A leucine on a loop of the target, with an arginine beside it and other basic side chains nearby, marked the site studied here. The target was a LytTR family transcriptional regulator DNA-binding domain-containing protein from Eubacteriales, possibly one domain of it, and the binder was a 91-residue minibinder. All structures and binding effects were computed from modelled interfaces, and none was measured.

Target sequence: MDPKRNKESNQGYIPVITRKESSKVWIKEILYIEKELRLIKIYTAGRVYSFYGKLDDIMKYLDDNFYRCHRSCVVNLDKILRMEKGIFYLEGGKTLRVGQNNYQYTRSYYRRFLEKNDKAKEFE

Starting binder sequence: MSRIARRVLDEKKKLVDEQYPGAFDKGEVDKEEFLELAQDLVRSIRRELRRSGVPDDEIEEVADELKRKMKRILRRAGFPDEDFDAAFEDE

Structure prediction before any mutation:
């Protein structure tokens, strides 16, 4: 595997090239990513991007805000507004649901994510 | 089988047909990747049906039909049924 590919994730977008379009998918706009069979769907506030691919390849573009909440799903923790009763409530009125065990693991990770980033709250 | 279970099953079968059309050569299917995808699909359909209130016996009927479809794809790609069966033996 080419380790330089991981460093190119700092470019801030995922290049998506299909028969019908060539697009930049800005990482900070991504709410979550899911895969069903070979199809990747990247959900953003503006649209959904779909292409055949591997989730592991997509993960190489992502930063530490992203957590693999399920084998076939990656959520942007920075876009979660709250978590309640098995549901991730995301920006733009979007929701995401995973199985109970994955929900609990993600909730534990999300709490630690907030606490780590809440070092900025120390100025308050 | 309930209407919900049949609809979800038909949707998943259509998804499979769209992504695995026609005949496969051995070179077109990575066995380990396919088995992982099949496991994920079966887990996903069980979760969706359970969430919809479908009885467990119907859920397993749907899961079995989906497994049979995926096994046929793997067999067509040139792999023995035992490879598929082994991937699901812990269910």
């Amino acid at each position: 595997m080419d380790p330089k590919r991981n460093k190119e994730s700092n470019q801030g977008y995922i290049p998506v090239i299909t028969r019908k379009e060539s697009s930049k998918v800005w990482i900070k706009e991504i709410l979550y990513i899911e895969k069903e069979l070979r199809l990747i769907k990247i959900y953003t506030a503006g649209r959904v991007y779909s292409f055949y691919g591997k989730l592991d390849d997509i993960m190489k573009y992502l930063d530490d805000n992203f957590y693999r909440c399920h084998r076939s799903c990656v959520v942007n923790l920075d876009k979660i507004l709250r978590m309640e009763k098995g549901i991730f409530y995301l920006e733009g009125g979007k929701t995401l649901r995973v199985g109970q065990n994955n929900y609990q693991y993600t909730r534990s990770y999300y709490r630690r994510f907030l606490e780590k980033n809440d070092k900025a709250k120390e100025f308050e | 089988m309930s209407r919900i279970a049949r609809r979800v099953l038909d949707e998943k079968k259509k998804l499979v047909d769209e992504q695995y059309p026609g005949a496969f050569d051995k070179g077109e299917v990575d066995k380990e990747e396919f088995l992982e995808l099949a496991q994920d699909l079966v887990r996903s359909i069980r979760r969706e049906l359970r969430r919809s209130g479908v009885p467990d016996d119907e859920i397993e009927e749907v899961a079995d039909e989906l497994k049979r479809k995926m096994k046929r794809i793997l067999r067509r790609a040139g792999f023995p049924d035992e490879d598929f069966d082994a991937a699901f033996e812990d269910e």

The site comprised target strand residues K35, E36, L39 and Y52 and loop residues R19, L37, R38, K54, R71 and S72. The binder faced it mainly with helices 1 and 2. All substitutions were in the binder, and each mutant was built on and compared with the parent sequence, meaning the best design up to that point.

Mutant 1 carried Q19->S, and its predicted target engagement was reduced relative to the parent sequence. From helix 1, the glutamine had hydrogen-bonded to the backbone of target E36 and R38 and lain against target L37, R38 and Y52. The mutant could not be placed reliably on the target. Serine's shorter reach may have cost an anchor that this background needed, and the substitution was dropped.

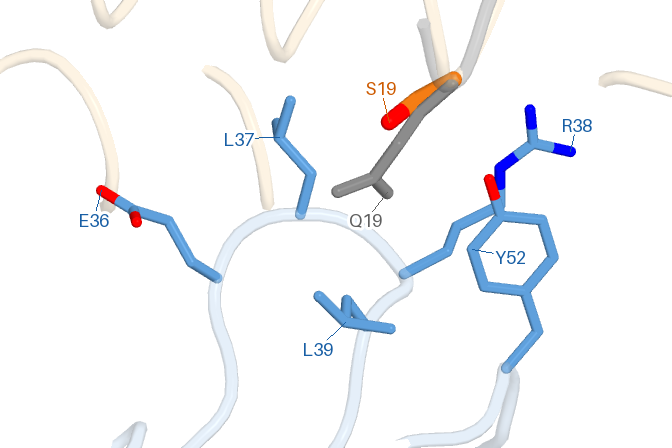
Q19->S beside target E36, L37, R38, L39 and Y52, with the old side chain in gray, the new one in orange and target residues in blue. Throughout, dashed lines are the polar contacts of just the one model drawn; only those that persist from model to model count as bonds in the text.

Following L37->D in mutant 2, the target was predicted to be bound far better. The binder's leucine, on helix 2, had touched only target L37. Aspartate kept that contact and added a salt bridge to target K35, while binder E33 came to rest against target K54. A carboxylate probably suited this position because it could pair with the lysine bordering the hydrophobic spot. This mutant became the parent sequence.

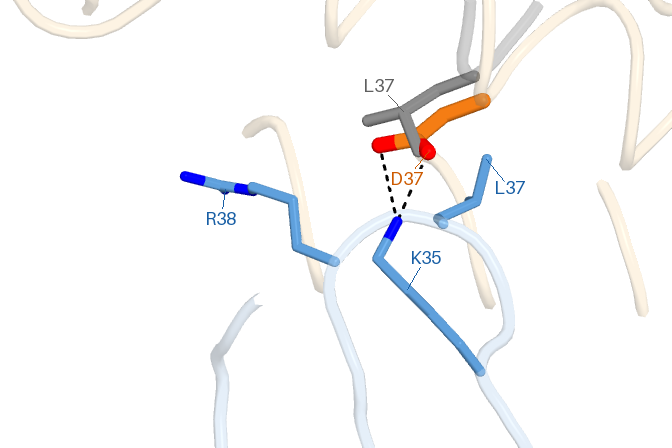
L37->D with target K35, L37 and R38.

Mutant 3, V16->I + Q19->S + D37->N, registered a predicted affinity gain. On helix 1, isoleucine settled against target L37, which valine had only grazed. Serine retained contact with target L37 and R38 and a hydrogen bond to the R38 backbone, but gave up glutamine's reach to target E36, L39 and Y52. Asparagine replaced the salt bridge to target K35 with a hydrogen bond. Elsewhere, binder L15 met target L39, binder E18 met target Y52, and binder E33 exchanged target K54 for a salt bridge to R38. No single substitution could be credited, although serine, unfavorable in mutant 1, was evidently tolerated in this setting. All three were carried forward.

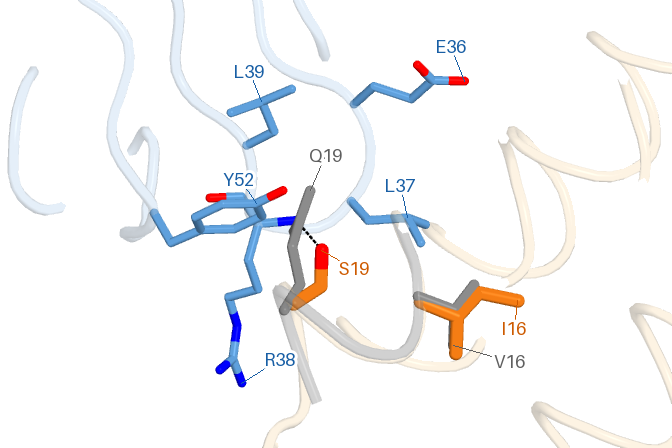
Q19->S and V16->I with target E36, L37, R38, L39 and Y52.

The E33->Y change in mutant 4 seemed to hurt predicted binding severely. The helix 2 glutamate had formed a salt bridge with target R38, whereas tyrosine lay against target K54. Binder S19 also lost its contact with target L37 and its bond to the R38 backbone, though its own backbone now bonded to R38. A bulky neutral ring may have been a poor replacement for an acid near these basic residues. The parent sequence was retained.

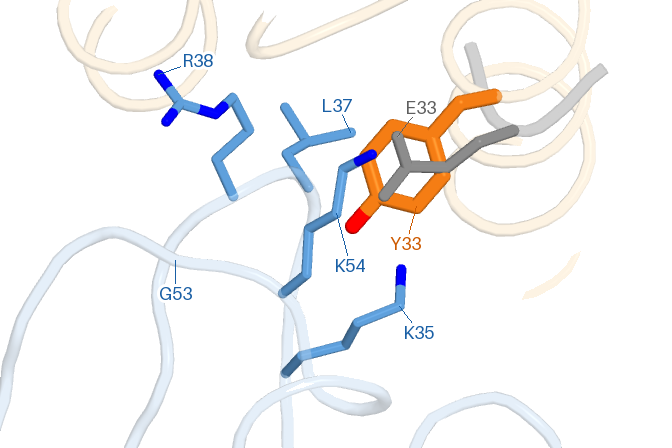
E33->Y with target K35, L37, R38, G53 and K54.

Engineered into the parent sequence as mutant 5, L15->V + I16->T + S19->D greatly loosened predicted binding. All three helix 1 residues had touched target L37, with binder L15 also reaching target E36 and L39. No dependable binding mode emerged for the mutant. Shrinking one hydrophobic residue, making another polar and putting a charge beside the target leucine could each have contributed. None was kept.

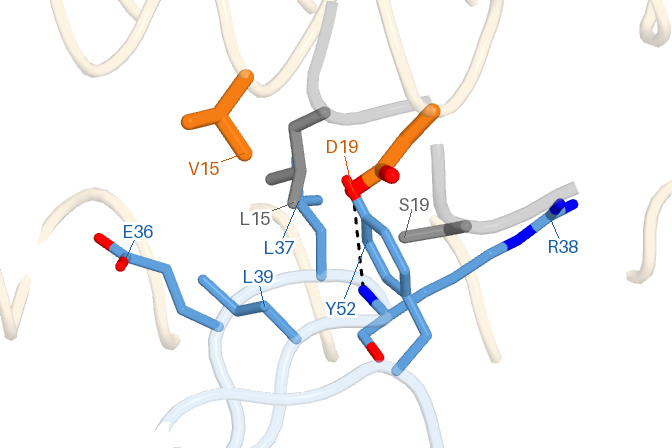
S19->D and L15->V with target E36, L37, R38, L39 and Y52.

Computed affinity after E18->D, in mutant 6, stood below that of the parent sequence. Both acids lay against target Y52 from helix 1, and the salt bridge between binder E33 and target R38 disappeared. Aspartate kept the charge but was a methylene shorter, so reach may have mattered, though the contacts gave no clear explanation. Glutamate was retained.

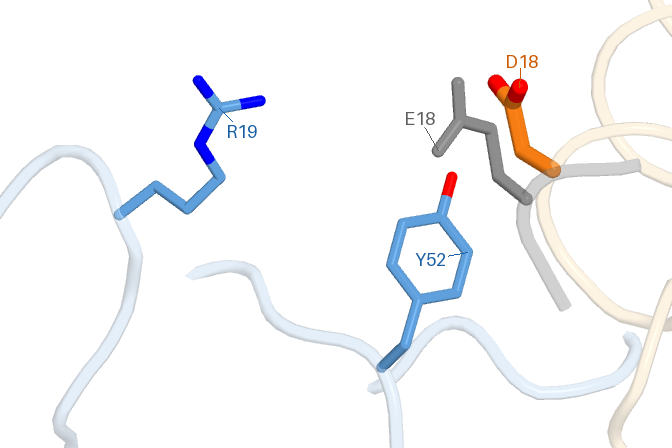
E18->D with target R19 and Y52.

Mutant 7 combined E18->D + E33->L + D40->E, and its modelled engagement of the target was sharply reduced. In the parent sequence, binder E18 had touched target Y52, while E33 and D40 on helix 2 had paired with target R38 and R71, respectively. The mutant's position on the target was uncertain. It repeated an unfavorable substitution, removed one acid and lengthened another, so the loss could not be apportioned. The set was discarded.

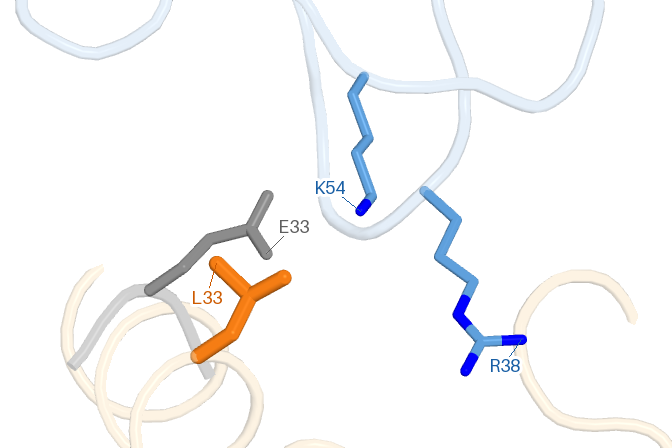
E33->L with target R38 and K54.

With E36->A in mutant 8, the target was expected to be bound about as well as by the parent sequence. The helix 2 glutamate had rested against target R71 without a salt bridge in this background, and alanine preserved the contact. The bridge from binder E33 to target R38 was lost, as was the like-charge approach of binder R43 to target R71, suggesting that this bridge was not essential by itself. The parent sequence stayed in place.

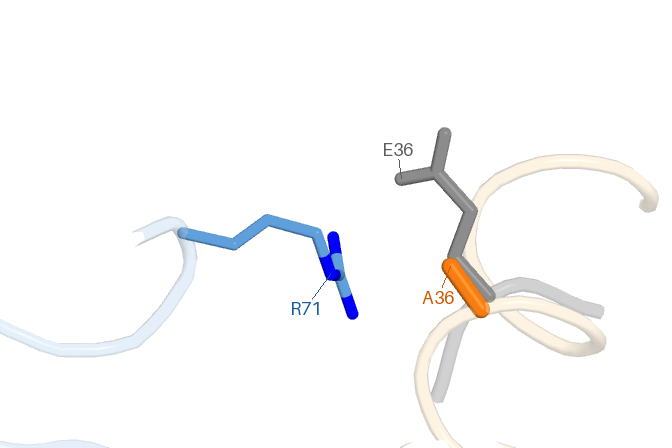
E36->A with target R71.

Mutant 9, E28->R + E36->I + R43->Y, registered a predicted affinity loss. Binder E28, in a loop, had hydrogen-bonded through its backbone to target R38, but arginine made no lasting contact. Isoleucine still touched target R71. Tyrosine removed the like-charge pairing with R71 and formed nothing persistent in its place, and binder E33 again lost its salt bridge. Reversing a charge near target R38 was one plausible cause, though it was not isolated. None of the three was kept.

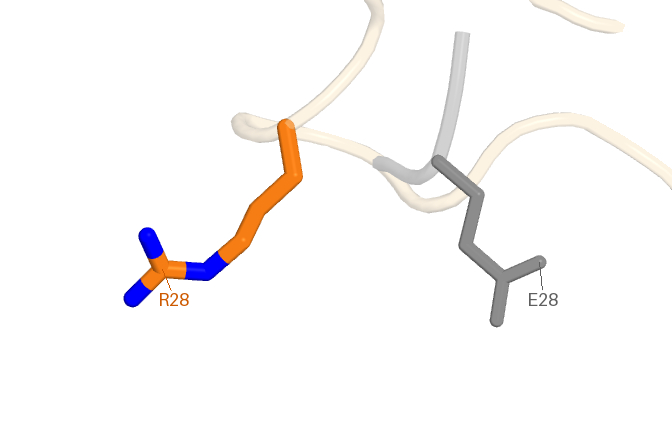
E28->R, with no target residue close enough to be drawn.

The L15->W change in mutant 10 appeared to do considerable harm to predicted binding. Leucine had fitted against target E36, L37 and L39, and with tryptophan no convincing complex was obtained. The indole was probably too large for that space, despite being hydrophobic. Leucine was retained.

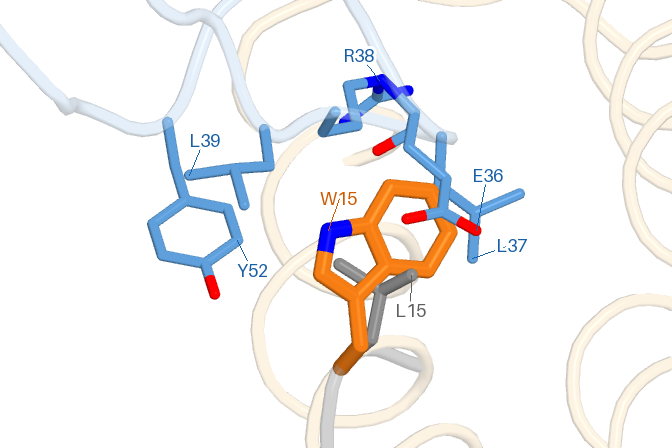
L15->W with target E36, L37, R38, L39 and Y52.

Introduced as mutant 11, S19->M markedly weakened modelled binding. Serine had sat against target L37 and R38 and hydrogen-bonded to the R38 backbone, whereas the mutant had no well-defined placement. Glutamine and serine, both accommodated here in earlier designs, could donate a side-chain hydrogen bond. Methionine could not, and may have left the target backbone without a partner. Serine was kept.

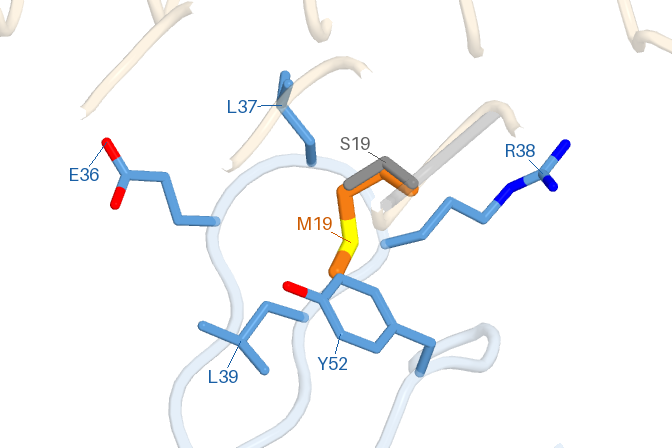
S19->M with target E36, L37, R38, L39 and Y52.

Predicted affinity after I16->E + E28->F + R43->K, in mutant 12, fell far below that of the parent sequence. Binder I16 had covered target L37, E28 had bonded to target R38, and R43 had been near target R71. No trustworthy arrangement was found for the mutant. A charge against the target leucine and an aromatic ring in place of the loop acid seemed likelier causes than the conservative lysine, but their effects could not be separated. The set was dropped.

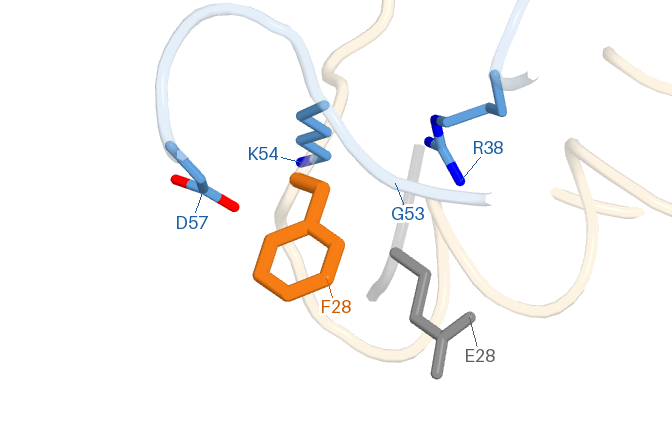
E28->F with target R38, G53, K54 and D57.

Mutant 13 carried I45->V, and its predicted engagement was comparable to that of the parent sequence. Neither residue made sustained contact with the target from this helix 2 position, and the only addition was binder Y20 touching target L37. Removing a methyl group away from the contact surface apparently mattered little. Isoleucine remained.

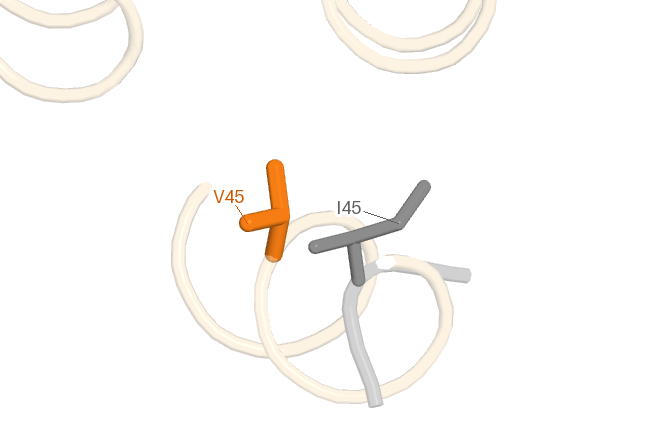
I45->V, with no target residue near enough to be shown.

Following N37->D in mutant 14, the target was predicted to be bound better. Asparagine had hydrogen-bonded to target K35, whereas aspartate formed salt bridges with both K35 and R71 and still touched target L37. Among other shifts, binder L15 reached target Y52, binder R43 no longer approached target R71, and the bridge from binder E33 to target R38 was lost. Because the two side chains were nearly the same size, the gain most likely came from charge. This mutant became the parent sequence.

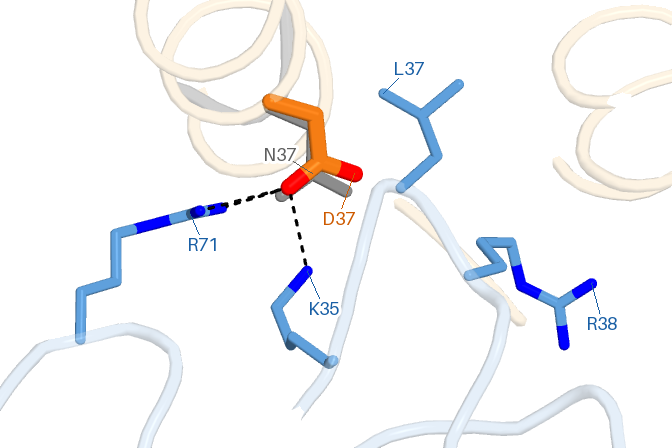
N37->D with target K35, L37, R38 and R71.

Mutant 15, E48->R, registered a computed affinity gain. Neither side chain at this helix 2 position touched the target consistently. Elsewhere, the backbones of binder E28 and E36 gained hydrogen bonds to target R38 and R71, respectively, and binder S19 regained target L37. Binder L15 lost contact with target Y52, and binder E18 lost a hydrogen bond to it. The contacts did not explain the gain, which may have been indirect. The substitution was carried forward.

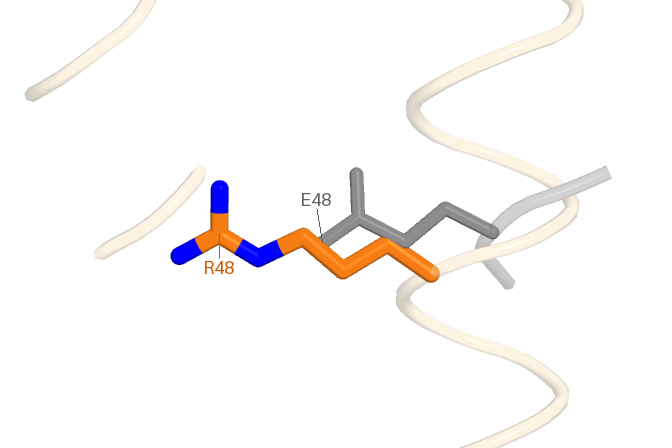
E48->R, with no target residue within drawing range.

The E36->K change in mutant 16 seemed to hurt predicted binding. By this stage the binder's glutamate made both a salt bridge and a backbone hydrogen bond with target R71. Lysine still touched R71 but lost both interactions and brought a positive charge alongside it. Since alanine had been tolerated in an earlier background, repulsion may have mattered as much as the lost bridge. Glutamate was kept.

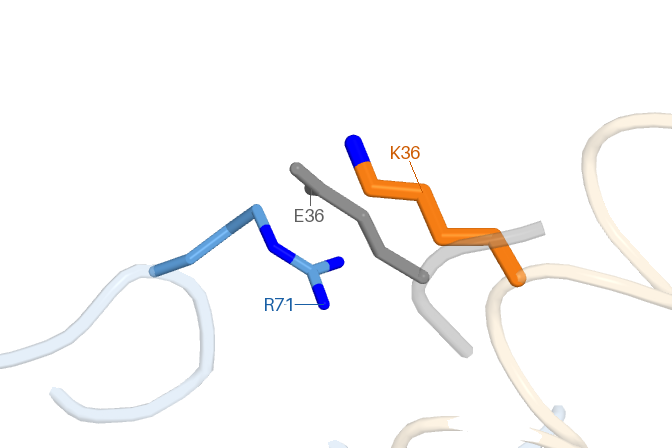
E36->K with target R71.

Built into the parent sequence as mutant 17, E28->D roughly preserved predicted binding. Both loop residues hydrogen-bonded to target R38 through their backbone, and only the contact of binder Y20 with target L37 was lost. A main-chain interaction would be expected to tolerate a shorter side chain of the same charge. The parent sequence was unchanged.

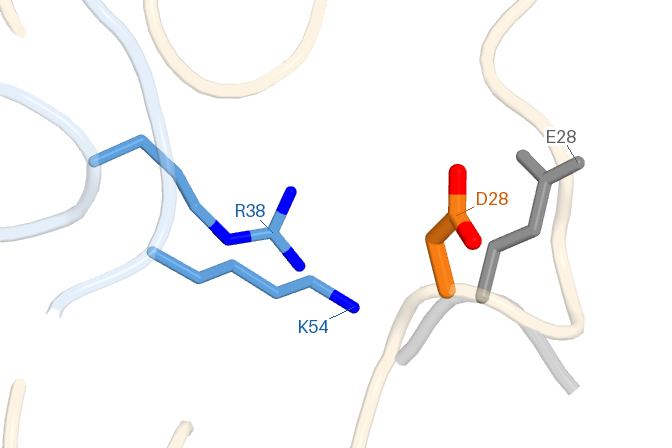
E28->D with target R38 and K54.

Modelled affinity after D37->N, in mutant 18, stood below that of the parent sequence. The salt bridges to target K35 and R71 gave way to a hydrogen bond to K35, while contact with target L37 persisted. Binder E36 lost its backbone bond to target R71, and binder R43 again approached that arginine. This mirrored mutant 14 and supported a preference for negative charge here. Aspartate was retained.

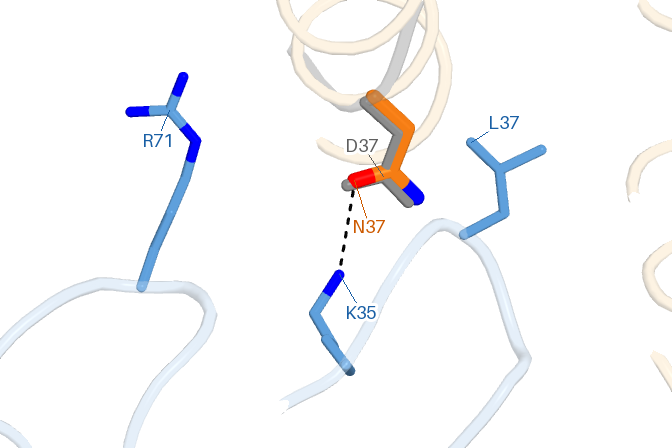
D37->N with target K35, L37 and R71.

The best design overall was mutant 15, which differed from the start by V16->I + Q19->S + L37->D + E48->R. Its interface was modelled with confidence, and it was predicted to bind far better than the starting binder.

Final binder sequence: MSRIARRVLDEKKKLIDESYPGAFDKGEVDKEEFLEDAQDLVRSIRRRLRRSGVPDDEIEEVADELKRKMKRILRRAGFPDEDFDAAFEDE

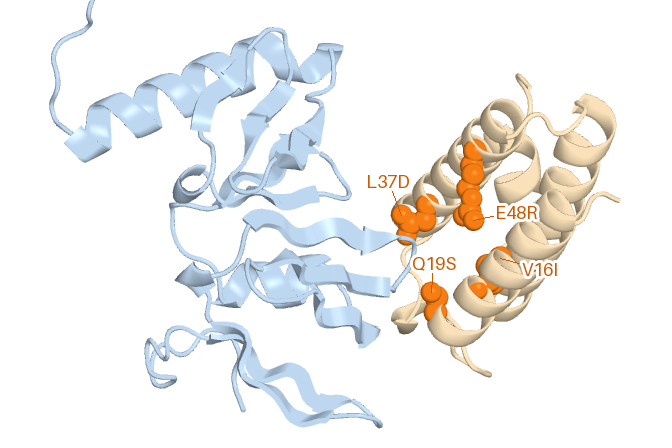
The whole final complex, with the target in pale blue, the binder in pale orange and side chains that differ from the start as orange spheres.

The predictions favored a binder that enclosed target L37 and met the surrounding basic residues with acids. The clearest preference was for aspartate at binder position 37, which bridged target K35 and R71 and outperformed both leucine and asparagine. Binder E36 and D40 also paired with R71, while binder K12 and E18 paired with target E36 and R19, respectively. Binder L15, I16, Y20, L41 and M70 supplied the hydrophobic cover for target L37, with medium-sized aliphatic residues suiting positions 15 and 16, although these were not all tested individually. Position 19 appeared to need a neutral hydrogen-bond donor for the target R38 backbone, with serine succeeding only alongside other changes. Position 28 accepted either acid, and arginine at 48 was favored for reasons the contacts left open.

The predictions disfavored tryptophan at binder position 15, aspartate at 18, methionine at 19, tyrosine at 33 and lysine at 36. Polar or charged residues at 16 and loss of the acid at 28 were also suspect, though seen only in combinations.